Side-chain recognition between a nanobody and an HPt domain-containing protein

The target was an HPt domain-containing protein from a Planctomycetota bacterium.

Target sequence: MNQHPAFDHQRINSLTELFGNSDAVRDLYIEFLDSCPERLAVIKQGVIDRRADLIEFAAHAIHGTSANIGVLNIEETSAAIQSVAHQHQFALVGAYVSELEEQIDGLREHIDLRAVI

Starting nanobody, numbered sequentially along the chain: QVQLQESGGGLVQAGGSLRLSCAKSGRTSGIVKTGWFRQAPGKEREFVAAIFSWIDYPNYADSVKGRFTILRDKGMNTAYLQMNSLEPEDTAVYYCAATKEAELTLETADFWGQGTQVTVSS

Predicted complex (target, then binder):
């Protein structure tokens, strides 16, 4: 089942002030969500090919953007993927990828139902 | 709607080279991989090569490894198939395909081009 997003509201409020409107912040979330399928596919290919560098590269991209837009659960799980991939624990990467997919799906559902975050 | 348009097919002597292009247009966001299949007369359509939209990580069918190179131009939504050391057995209609799924297979291809004929004469 999908996970409800965990937001850093202080970060989101700061972004809203910076851009001057909530529509711009919502667009950042849509752009993030649109990037996730390809990055997840790279992680999955890295597990198949046992390429920790591919996994770390794609997880780092998800981590950096999720931290910047304030999505705490995705930030935490993508950081865990980087850590276990660095240790070559590919089975654990697979378990975290499943969790990350639920978190991304939950975020997409949240964004689809709302005009603002 | 995504549209794929192949170009670059033709007639070439054995040992020669051709470069195929696949231009993607329309709502291309969400495409994970772009690649090529081919279908020789009387045979099933078979995978040739694929590449991720985001990174330069290609994969190839064993029959073309070392002779074919798939490339992308990230700024123009175009994939290329450089075919070197062509053999008569490479004669086929070549189809560009793209997927929103993690792997590009006959079953997962979401979009197909019309095909371009490649003929390799001995």
């Amino acid at each position: 089942m999908n996970q409800h997003p965990a937001f850093d509201h202080q970060r989101i409020n700061s972004l809203t002030e910076l851009f001057g409107n909530s529509d711009a912040v919502r667009d950042l979330y849509i752009e993030f969500l649109d990037s996730c399928p390809e990055r997840l596919a790279v992680i999955k290919q890295g597990v198949i090919d046992r390429r920790a560098d591919l996994i770390e590269f794609a997880a780092h991209a998800i981590h950096g953007t999720s931290a910047n837009i304030g999505v705490l659960n995705i930030e935490e799980t993508s950081a865990a993927i980087q850590s276990v991939a660095h240790q070559h624990q590919f089975a654990l990467v697979g378990a975290y990828v499943s969790e990350l997919e639920e978190q991304i799906d939950g975020l997409r559902e949240h964004i689809d139902l709302r005009a603002v975050i | 709607q995504v549209q794929l348009q192949e170009s670059g097919g033709g007639l070439v002597q054995a040992g020669g080279s051709l470069r195929l292009s696949c231009a993607k247009s329309g709502r291309t966001s969400g495409i994970v991989k772009t690649g090529w299949f081919r279908q020789a007369p009387g045979k099933e359509r078979e995978f040739v090569a694929a590449i991720f939209s985001w990174i330069d990580y290609p994969n190839y069918a064993d029959s073309v490894k070392g002779r074919f190179t798939i490339l992308r131009d990230k700024g123009m939504n175009t994939a290329y198939l450089q075919m070197n050391s062509l053999e008569p057995e490479d004669t086929a209609v070549y189809y560009c395909a793209a997927t929103k799924e993690a792997e590009l297979t006959l079953e997962t291809a979401d979009f197909w081009g019309q095909g371009t004929q490649v003929t390799v004469s001995s």

All structures and effects on binding described here are computed predictions, presumably reasonable but never measured.

The first variant combined F52->H, S53->T and W54->F in the binder's CDR2 loop. F52 had rested on target A41, V42 and Q45, while S53 and W54 made backbone hydrogen bonds to target E38. W54 also covered target E38, R39, V42, F57, A58 and A61. With these swaps in place, binding was expected to fall far below that of the starting design, which remained the baseline. No reliable pose emerged. A smaller ring at 54 and a more polar one at 52 may have covered this helical surface poorly.

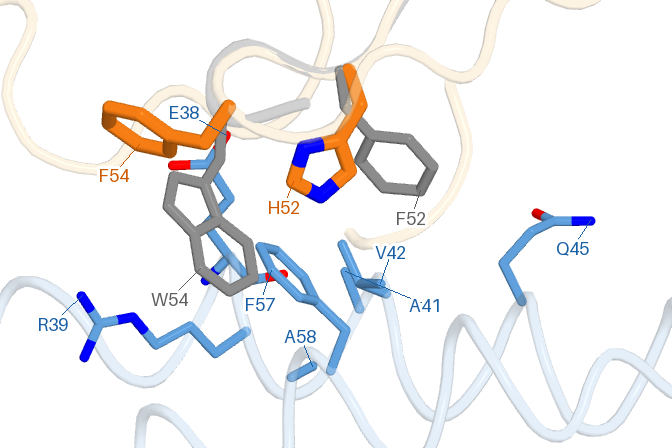
Binder swaps W54->F and F52->H are laid onto the baseline pose, with old side chains in gray, new ones in orange and target residues, including E38, V42 and F57, in blue. In every panel, a dashed line is a polar contact in that particular model; the text goes by what most predictions agree on, which may be fewer bonds.

The next variant paired I31->H with Y57->F. Binder I31 had only grazed target E38, whereas Y57 lay against target Q45 and L54 and hydrogen-bonded to D49. The binder was predicted to bind far worse and could not be placed with confidence. Phenylalanine lacks the hydroxyl needed for the bond to D49, a plausible cause, although the histidine may have contributed.

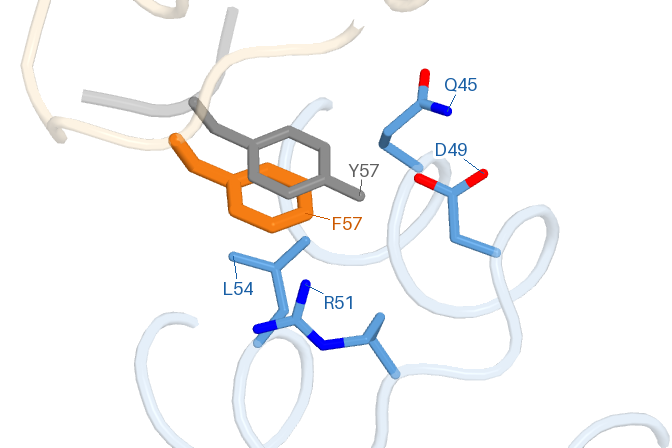
Binder swap Y57->F is shown with target Q45, D49, R51 and L54.

The swaps I31->N and V32->I altered CDR1, where I31 brushed target E38 and V32 rested against it. This variant outperformed the baseline in the prediction and replaced it. N31 remained marginal, but I32 reached target P37 and A41 as well as E38. Its extra carbon probably extended the nonpolar contact along the helix, though neither swap was tested alone.

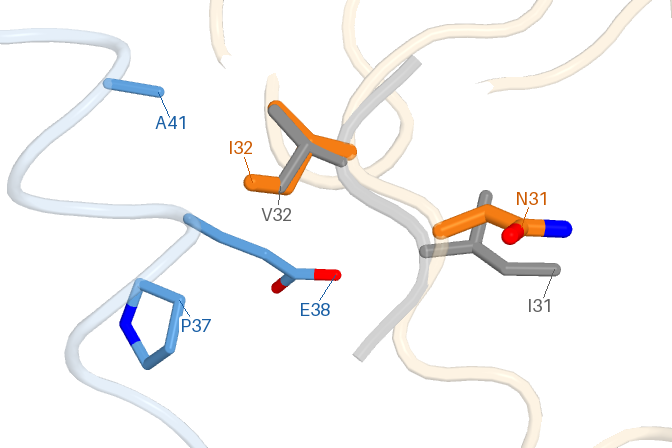
Binder swaps V32->I and I31->N are shown with target P37, E38 and A41.

Next came I32->V and Y57->E. Binder I32 had touched target P37, E38 and A41, and Y57 had engaged target Q45, D49 and L54. With this pair, predicted binding weakened sharply, leaving no dependable pose. Besides shortening residue 32, the swaps exchanged an aromatic ring for a negative charge that D49 would probably repel.

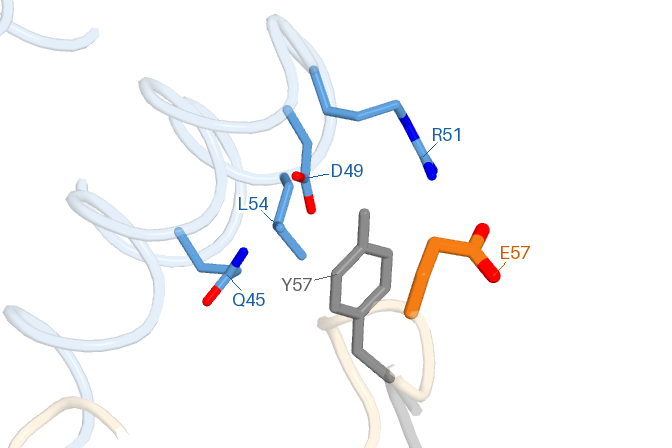
Binder swap Y57->E is laid onto the baseline pose beside target Q45, D49, R51 and L54.

Another variant carried N31->S and I32->D, changing the binder's glancing contact with target E38 and its packing against P37, E38 and A41. The modelled interaction suffered greatly, and its geometry was uncertain. Aspartate is costly to bury and would sit near the acidic E38, making it the likelier source of trouble.

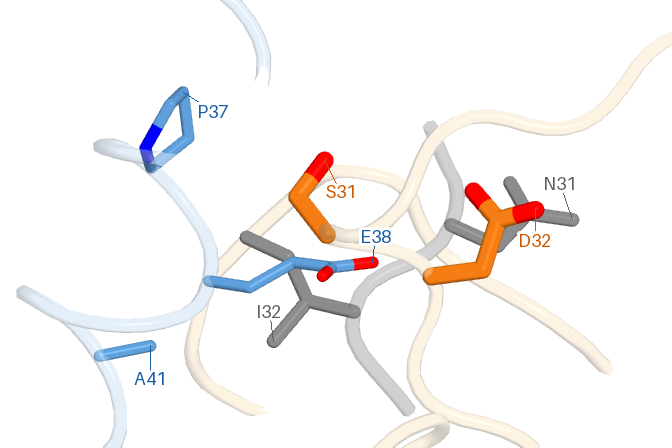
Binder swaps I32->D and N31->S are laid onto the baseline pose beside target P37, E38 and A41.

The swap N31->I was then combined with A102->D and E103->W in CDR3. Binder A102 had rested on target A41, while N31 and E103 scarcely reached target E38 and I48, respectively. These swaps were expected to strengthen the complex, and all three entered the baseline. D102 kept the contact with A41 and added packing and a salt bridge with target K44. W103 lay across target K44, Q45 and I48, and the restored I31 stayed peripheral. The gain probably came from charge pairing and a broad ring covering more of the helix, in unknown shares.

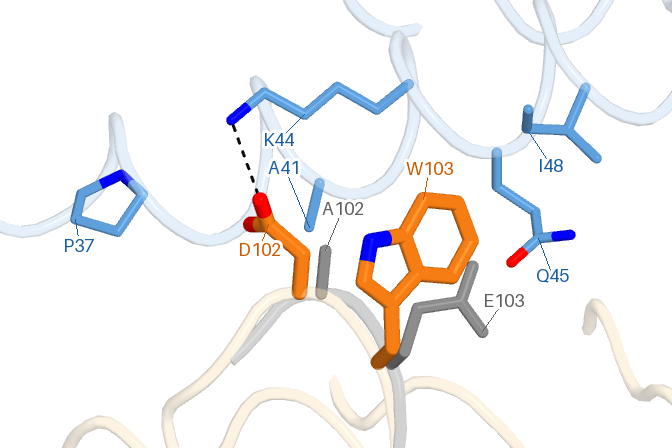
Binder swaps A102->D and E103->W are shown with target A41, K44, Q45 and I48.

The following variant joined S53->N to Y57->F. In this baseline, binder S53 only skimmed target E38, and Y57 contacted target Q45, D49 and L54, still hydrogen-bonding to D49. Once both swaps were made, binding was expected to decrease greatly. N53 remained marginal. The new phenylalanine kept Q45 and L54 but lost D49, and binder W103 lost its contact with target K44. This suggested that the tyrosine hydroxyl helped to seat the binder, though an effect of N53 could not be excluded.

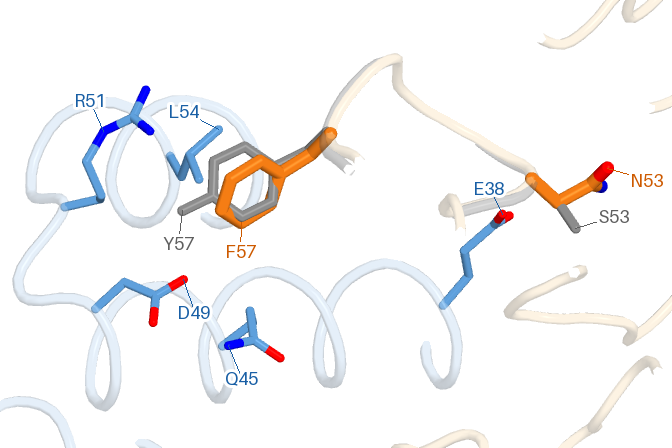
Binder swaps Y57->F and S53->N are shown with target E38, Q45, D49 and L54.

The swaps F52->W and S53->K replaced the ring lying on target A41, V42 and Q45 and the serine beside target E38. So altered, the binder was predicted to bind much less well. No trustworthy pose was available to show why. Tryptophan may have been too bulky for the space, or lysine may have disturbed the loop.

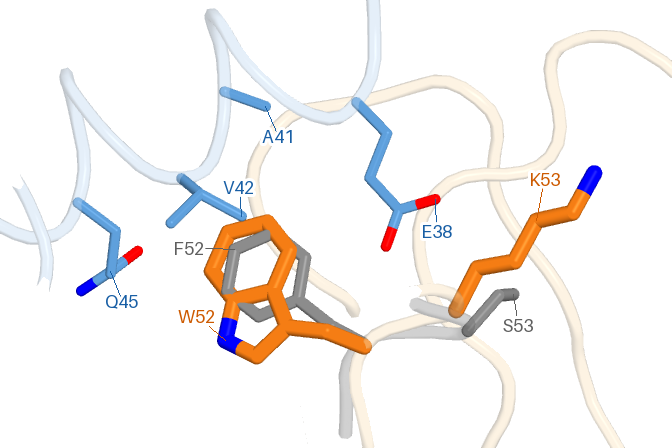
Binder swaps F52->W and S53->K are shown with target E38, A41, V42 and Q45.

In the next variant, S53->M accompanied D102->P. Binder S53 had lightly touched target E38, and D102 had met target A41 and paired with K44. The variant fell far short of the baseline in the prediction. M53 gained a backbone hydrogen bond to E38, but P102 retained only A41, and binder K33 lost its hydrogen bond to target Q45. The missing polar contacts probably mattered, and proline may also have constrained CDR3 unfavorably.

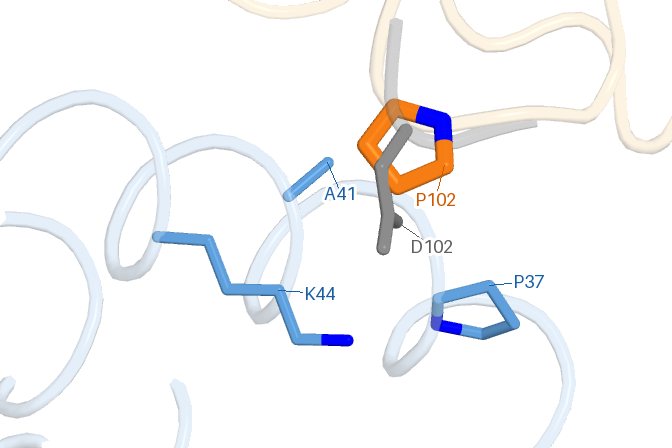
Binder swap D102->P is shown with target P37, A41 and K44.

The swaps F52->G, S53->H and Y57->F were made together. Binder F52 had covered target A41, V42 and Q45, S53 had bordered E38, and Y57 had met Q45, D49 and L54. With these changes, computed binding weakened severely, and no convincing pose was found. Removing the whole side chain at 52 and the hydroxyl at 57 presumably sacrificed both packing and hydrogen bonding.

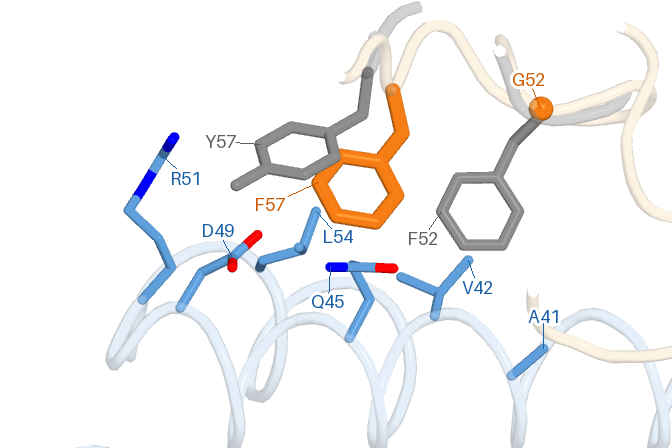
Binder swaps Y57->F and F52->G are laid onto the baseline pose beside target A41, V42, Q45, D49 and L54.

Another variant combined W54->R with D102->W. Binder W54 had spanned target E38, R39, V42, F57, A58 and A61, and D102 had formed the salt bridge with target K44. The predicted interaction suffered heavily, with no settled arrangement of the partners. Arginine would bring charge to a largely nonpolar patch beside the positive R39, and tryptophan at 102 could not form the salt bridge. Either might explain the loss.

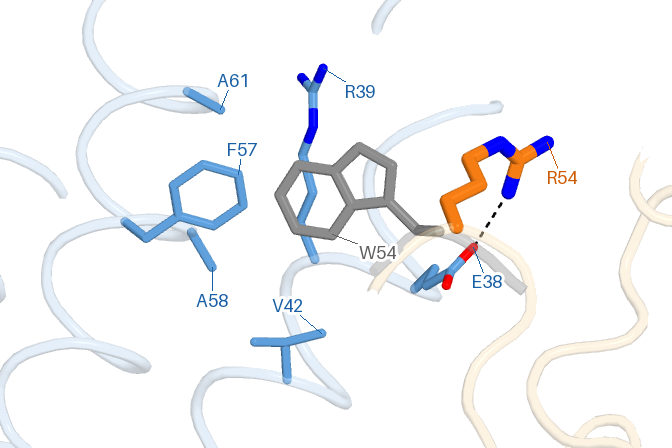
Binder swap W54->R is shown with target E38, R39, V42, F57, A58 and A61.

The pair I31->P and I32->F changed the binder residues that grazed target E38 and lay against P37, E38 and A41, respectively. It was expected to weaken the complex greatly. P31 made no lasting contact, yet F32 touched the same residues as before, and binder S53 gained a backbone hydrogen bond to E38. The contacts did not explain so large a loss.

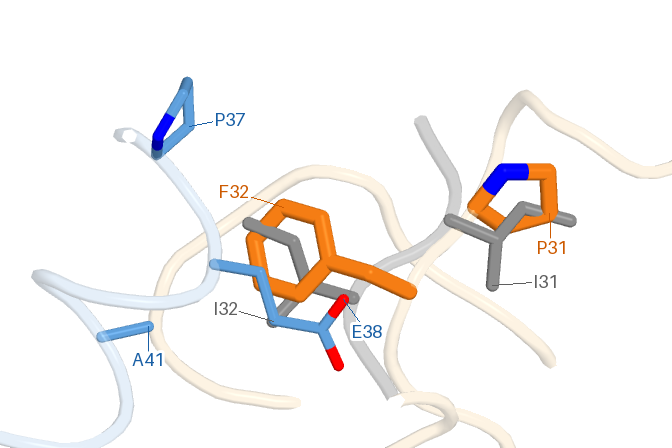
Binder swaps I32->F and I31->P are shown with target P37, E38 and A41.

The next variant carried S53->R, I55->K and Y57->F. Binder I55 had rested on target V42 and F57, with S53 near target E38 and binder Y57 bonded to target D49. Binding was expected to drop far below the baseline, and the pose was unresolved. A lysine facing nonpolar side chains plausibly added to the cost of losing the tyrosine hydroxyl.

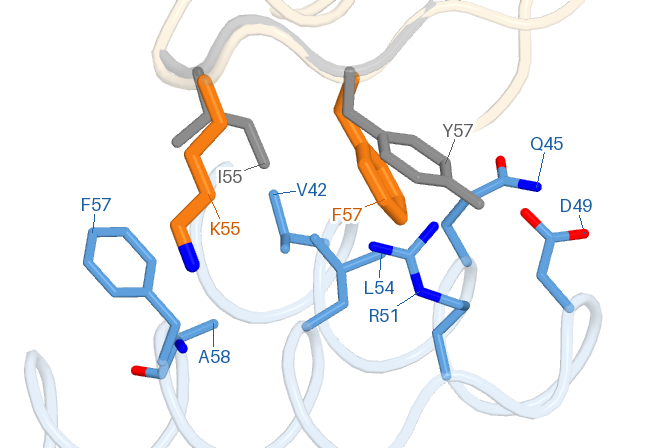
Binder swaps Y57->F and I55->K are laid onto the baseline pose beside target V42, Q45, D49, L54 and F57.

The swaps F52->Y and I55->N altered two binder residues that shared target V42, with F52 also touching target A41 and Q45, and I55 touching target F57. With both made, the binder was predicted to bind far worse and could not be positioned reliably. Each swap introduced a polar group where nonpolar packing was probably preferred.

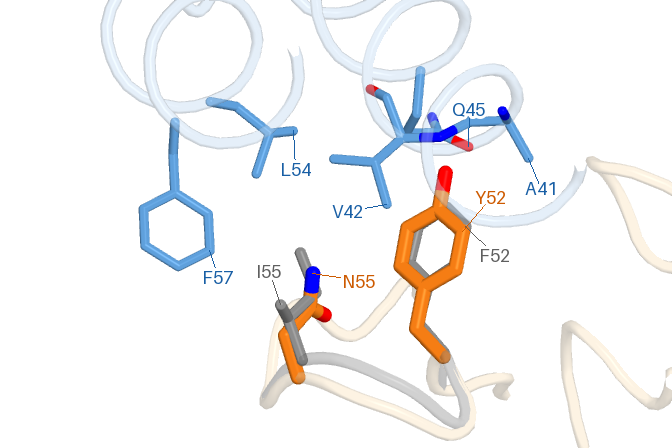
Binder swaps F52->Y and I55->N are laid onto the baseline pose beside target A41, V42, Q45 and F57.

The swap K33->E was then paired with D102->A. Binder K33 had hydrogen-bonded to target Q45, and D102 had contacted target A41 and K44. In the prediction, this variant underperformed the baseline by a wide margin and had no clear pose. Alanine could not pair with K44, and reversing the charge at 33 probably disrupted the bond to Q45.

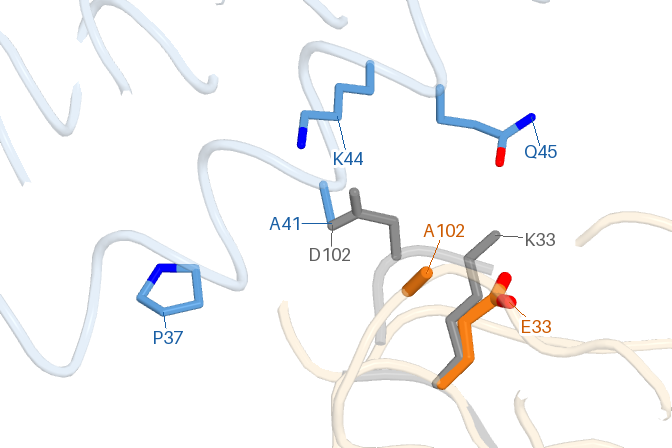
Binder swaps D102->A and K33->E are laid onto the baseline pose beside target A41, K44 and Q45.

A further variant combined F52->Y, Y57->E and D102->A. Binder F52 had lain on target A41, V42 and Q45, Y57 had bonded to D49, and D102 had paired with K44. With these swaps, modelled binding weakened greatly, and no credible pose remained. A carboxylate near D49 and a missing salt bridge were both likely burdens, so little could be inferred about tyrosine at 52.

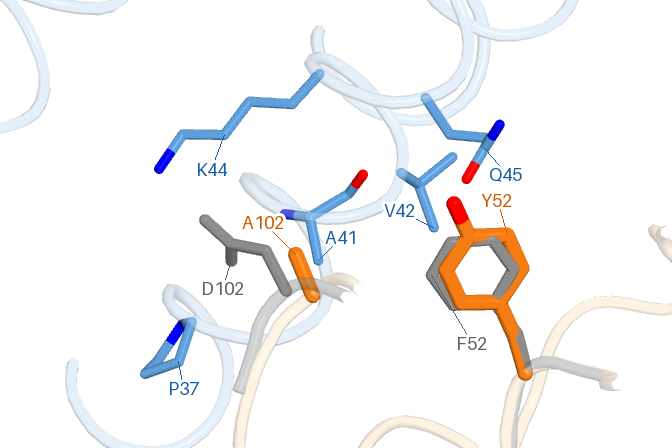
Binder swaps D102->A and F52->Y are laid onto the baseline pose beside target A41, V42, K44 and Q45.

The swaps D102->A and W103->T replaced the CDR3 residues that together contacted target A41, K44, Q45 and I48. The predicted interaction suffered, though less than in the preceding variant. A102 kept only A41, T103 had no persistent contact, and binder K33 lost its hydrogen bond to target Q45. The smaller side chains apparently left this stretch of helix uncovered, supporting a joint contribution from D102 and W103.

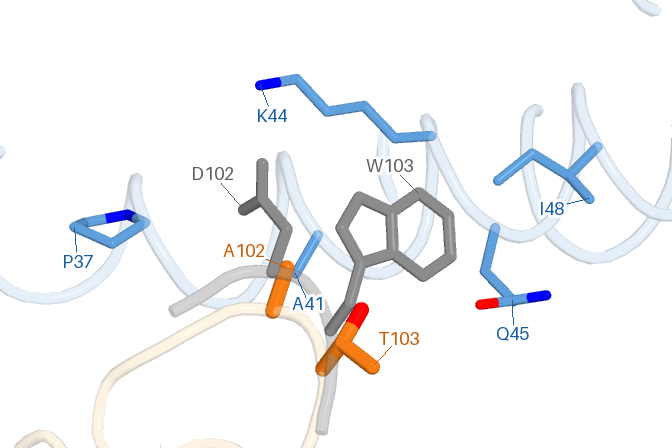
Binder swaps D102->A and W103->T are shown with target A41, K44, Q45 and I48.

Another variant introduced F52->Y, S53->F and Y57->W. Binder F52 had touched target A41, V42 and Q45, S53 had skirted E38, and Y57 had engaged Q45, D49 and L54. The swaps were expected to leave the complex much weaker, and no secure pose was obtained. Three larger side chains may have crowded CDR2, and tryptophan probably could not reproduce the bond to D49.

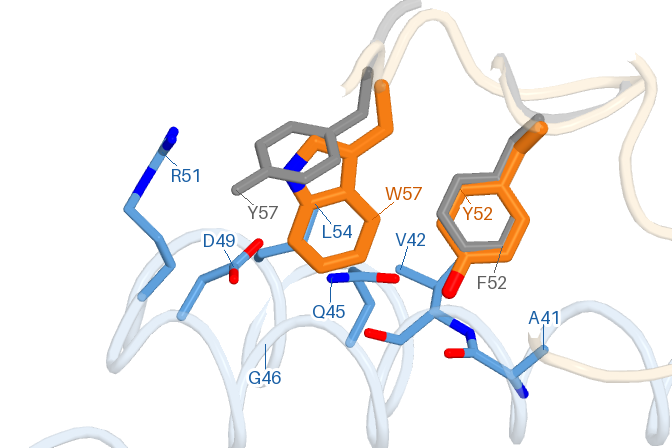
Binder swaps Y57->W and F52->Y are laid onto the baseline pose beside target A41, V42, Q45, D49 and L54.

The best design overall was the sixth variant, which differed from the start by V32->I, A102->D and E103->W. It was predicted to bind far better than the starting nanobody, with a confidently modelled interface.

Final sequence: QVQLQESGGGLVQAGGSLRLSCAKSGRTSGIIKTGWFRQAPGKEREFVAAIFSWIDYPNYADSVKGRFTILRDKGMNTAYLQMNSLEPEDTAVYYCAATKEDWLTLETADFWGQGTQVTVSS

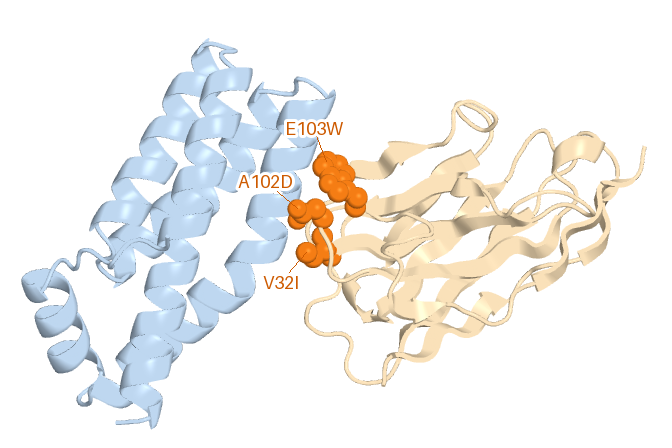
The whole final complex is shown with the target in pale blue, the binder in pale orange and the side chains that differ from the start as orange spheres.

For this target's helical surface, the predictions favored an aromatic and aliphatic core in the binder's CDR2. F52 lay on target A41, V42 and Q45, I55 lay on target V42 and F57, and W54 spanned target E38, R39, V42, F57, A58 and A61. Binder Y57 supplied both a ring for target Q45 and L54 and a hydroxyl for D49. Around that core, they favored a medium-sized nonpolar residue, isoleucine, at binder position 32, lysine at 33 to bond with target Q45, aspartate at 102 to pair with target K44, and tryptophan at 103 to cover K44, Q45 and I48. Binder position 31 made little contact.

The predictions disfavored variants that put charged or more polar groups at binder positions 52, 54 and 55, placed acids near target E38 or D49, or gave up the hydroxyl at 57 or the salt bridge at 102. They also disfavored those with resized CDR2 rings, a larger residue in place of S53, or proline at 31 alongside phenylalanine at 32. Because every variant carried several swaps, these preferences were firmer for the combinations than for any single residue.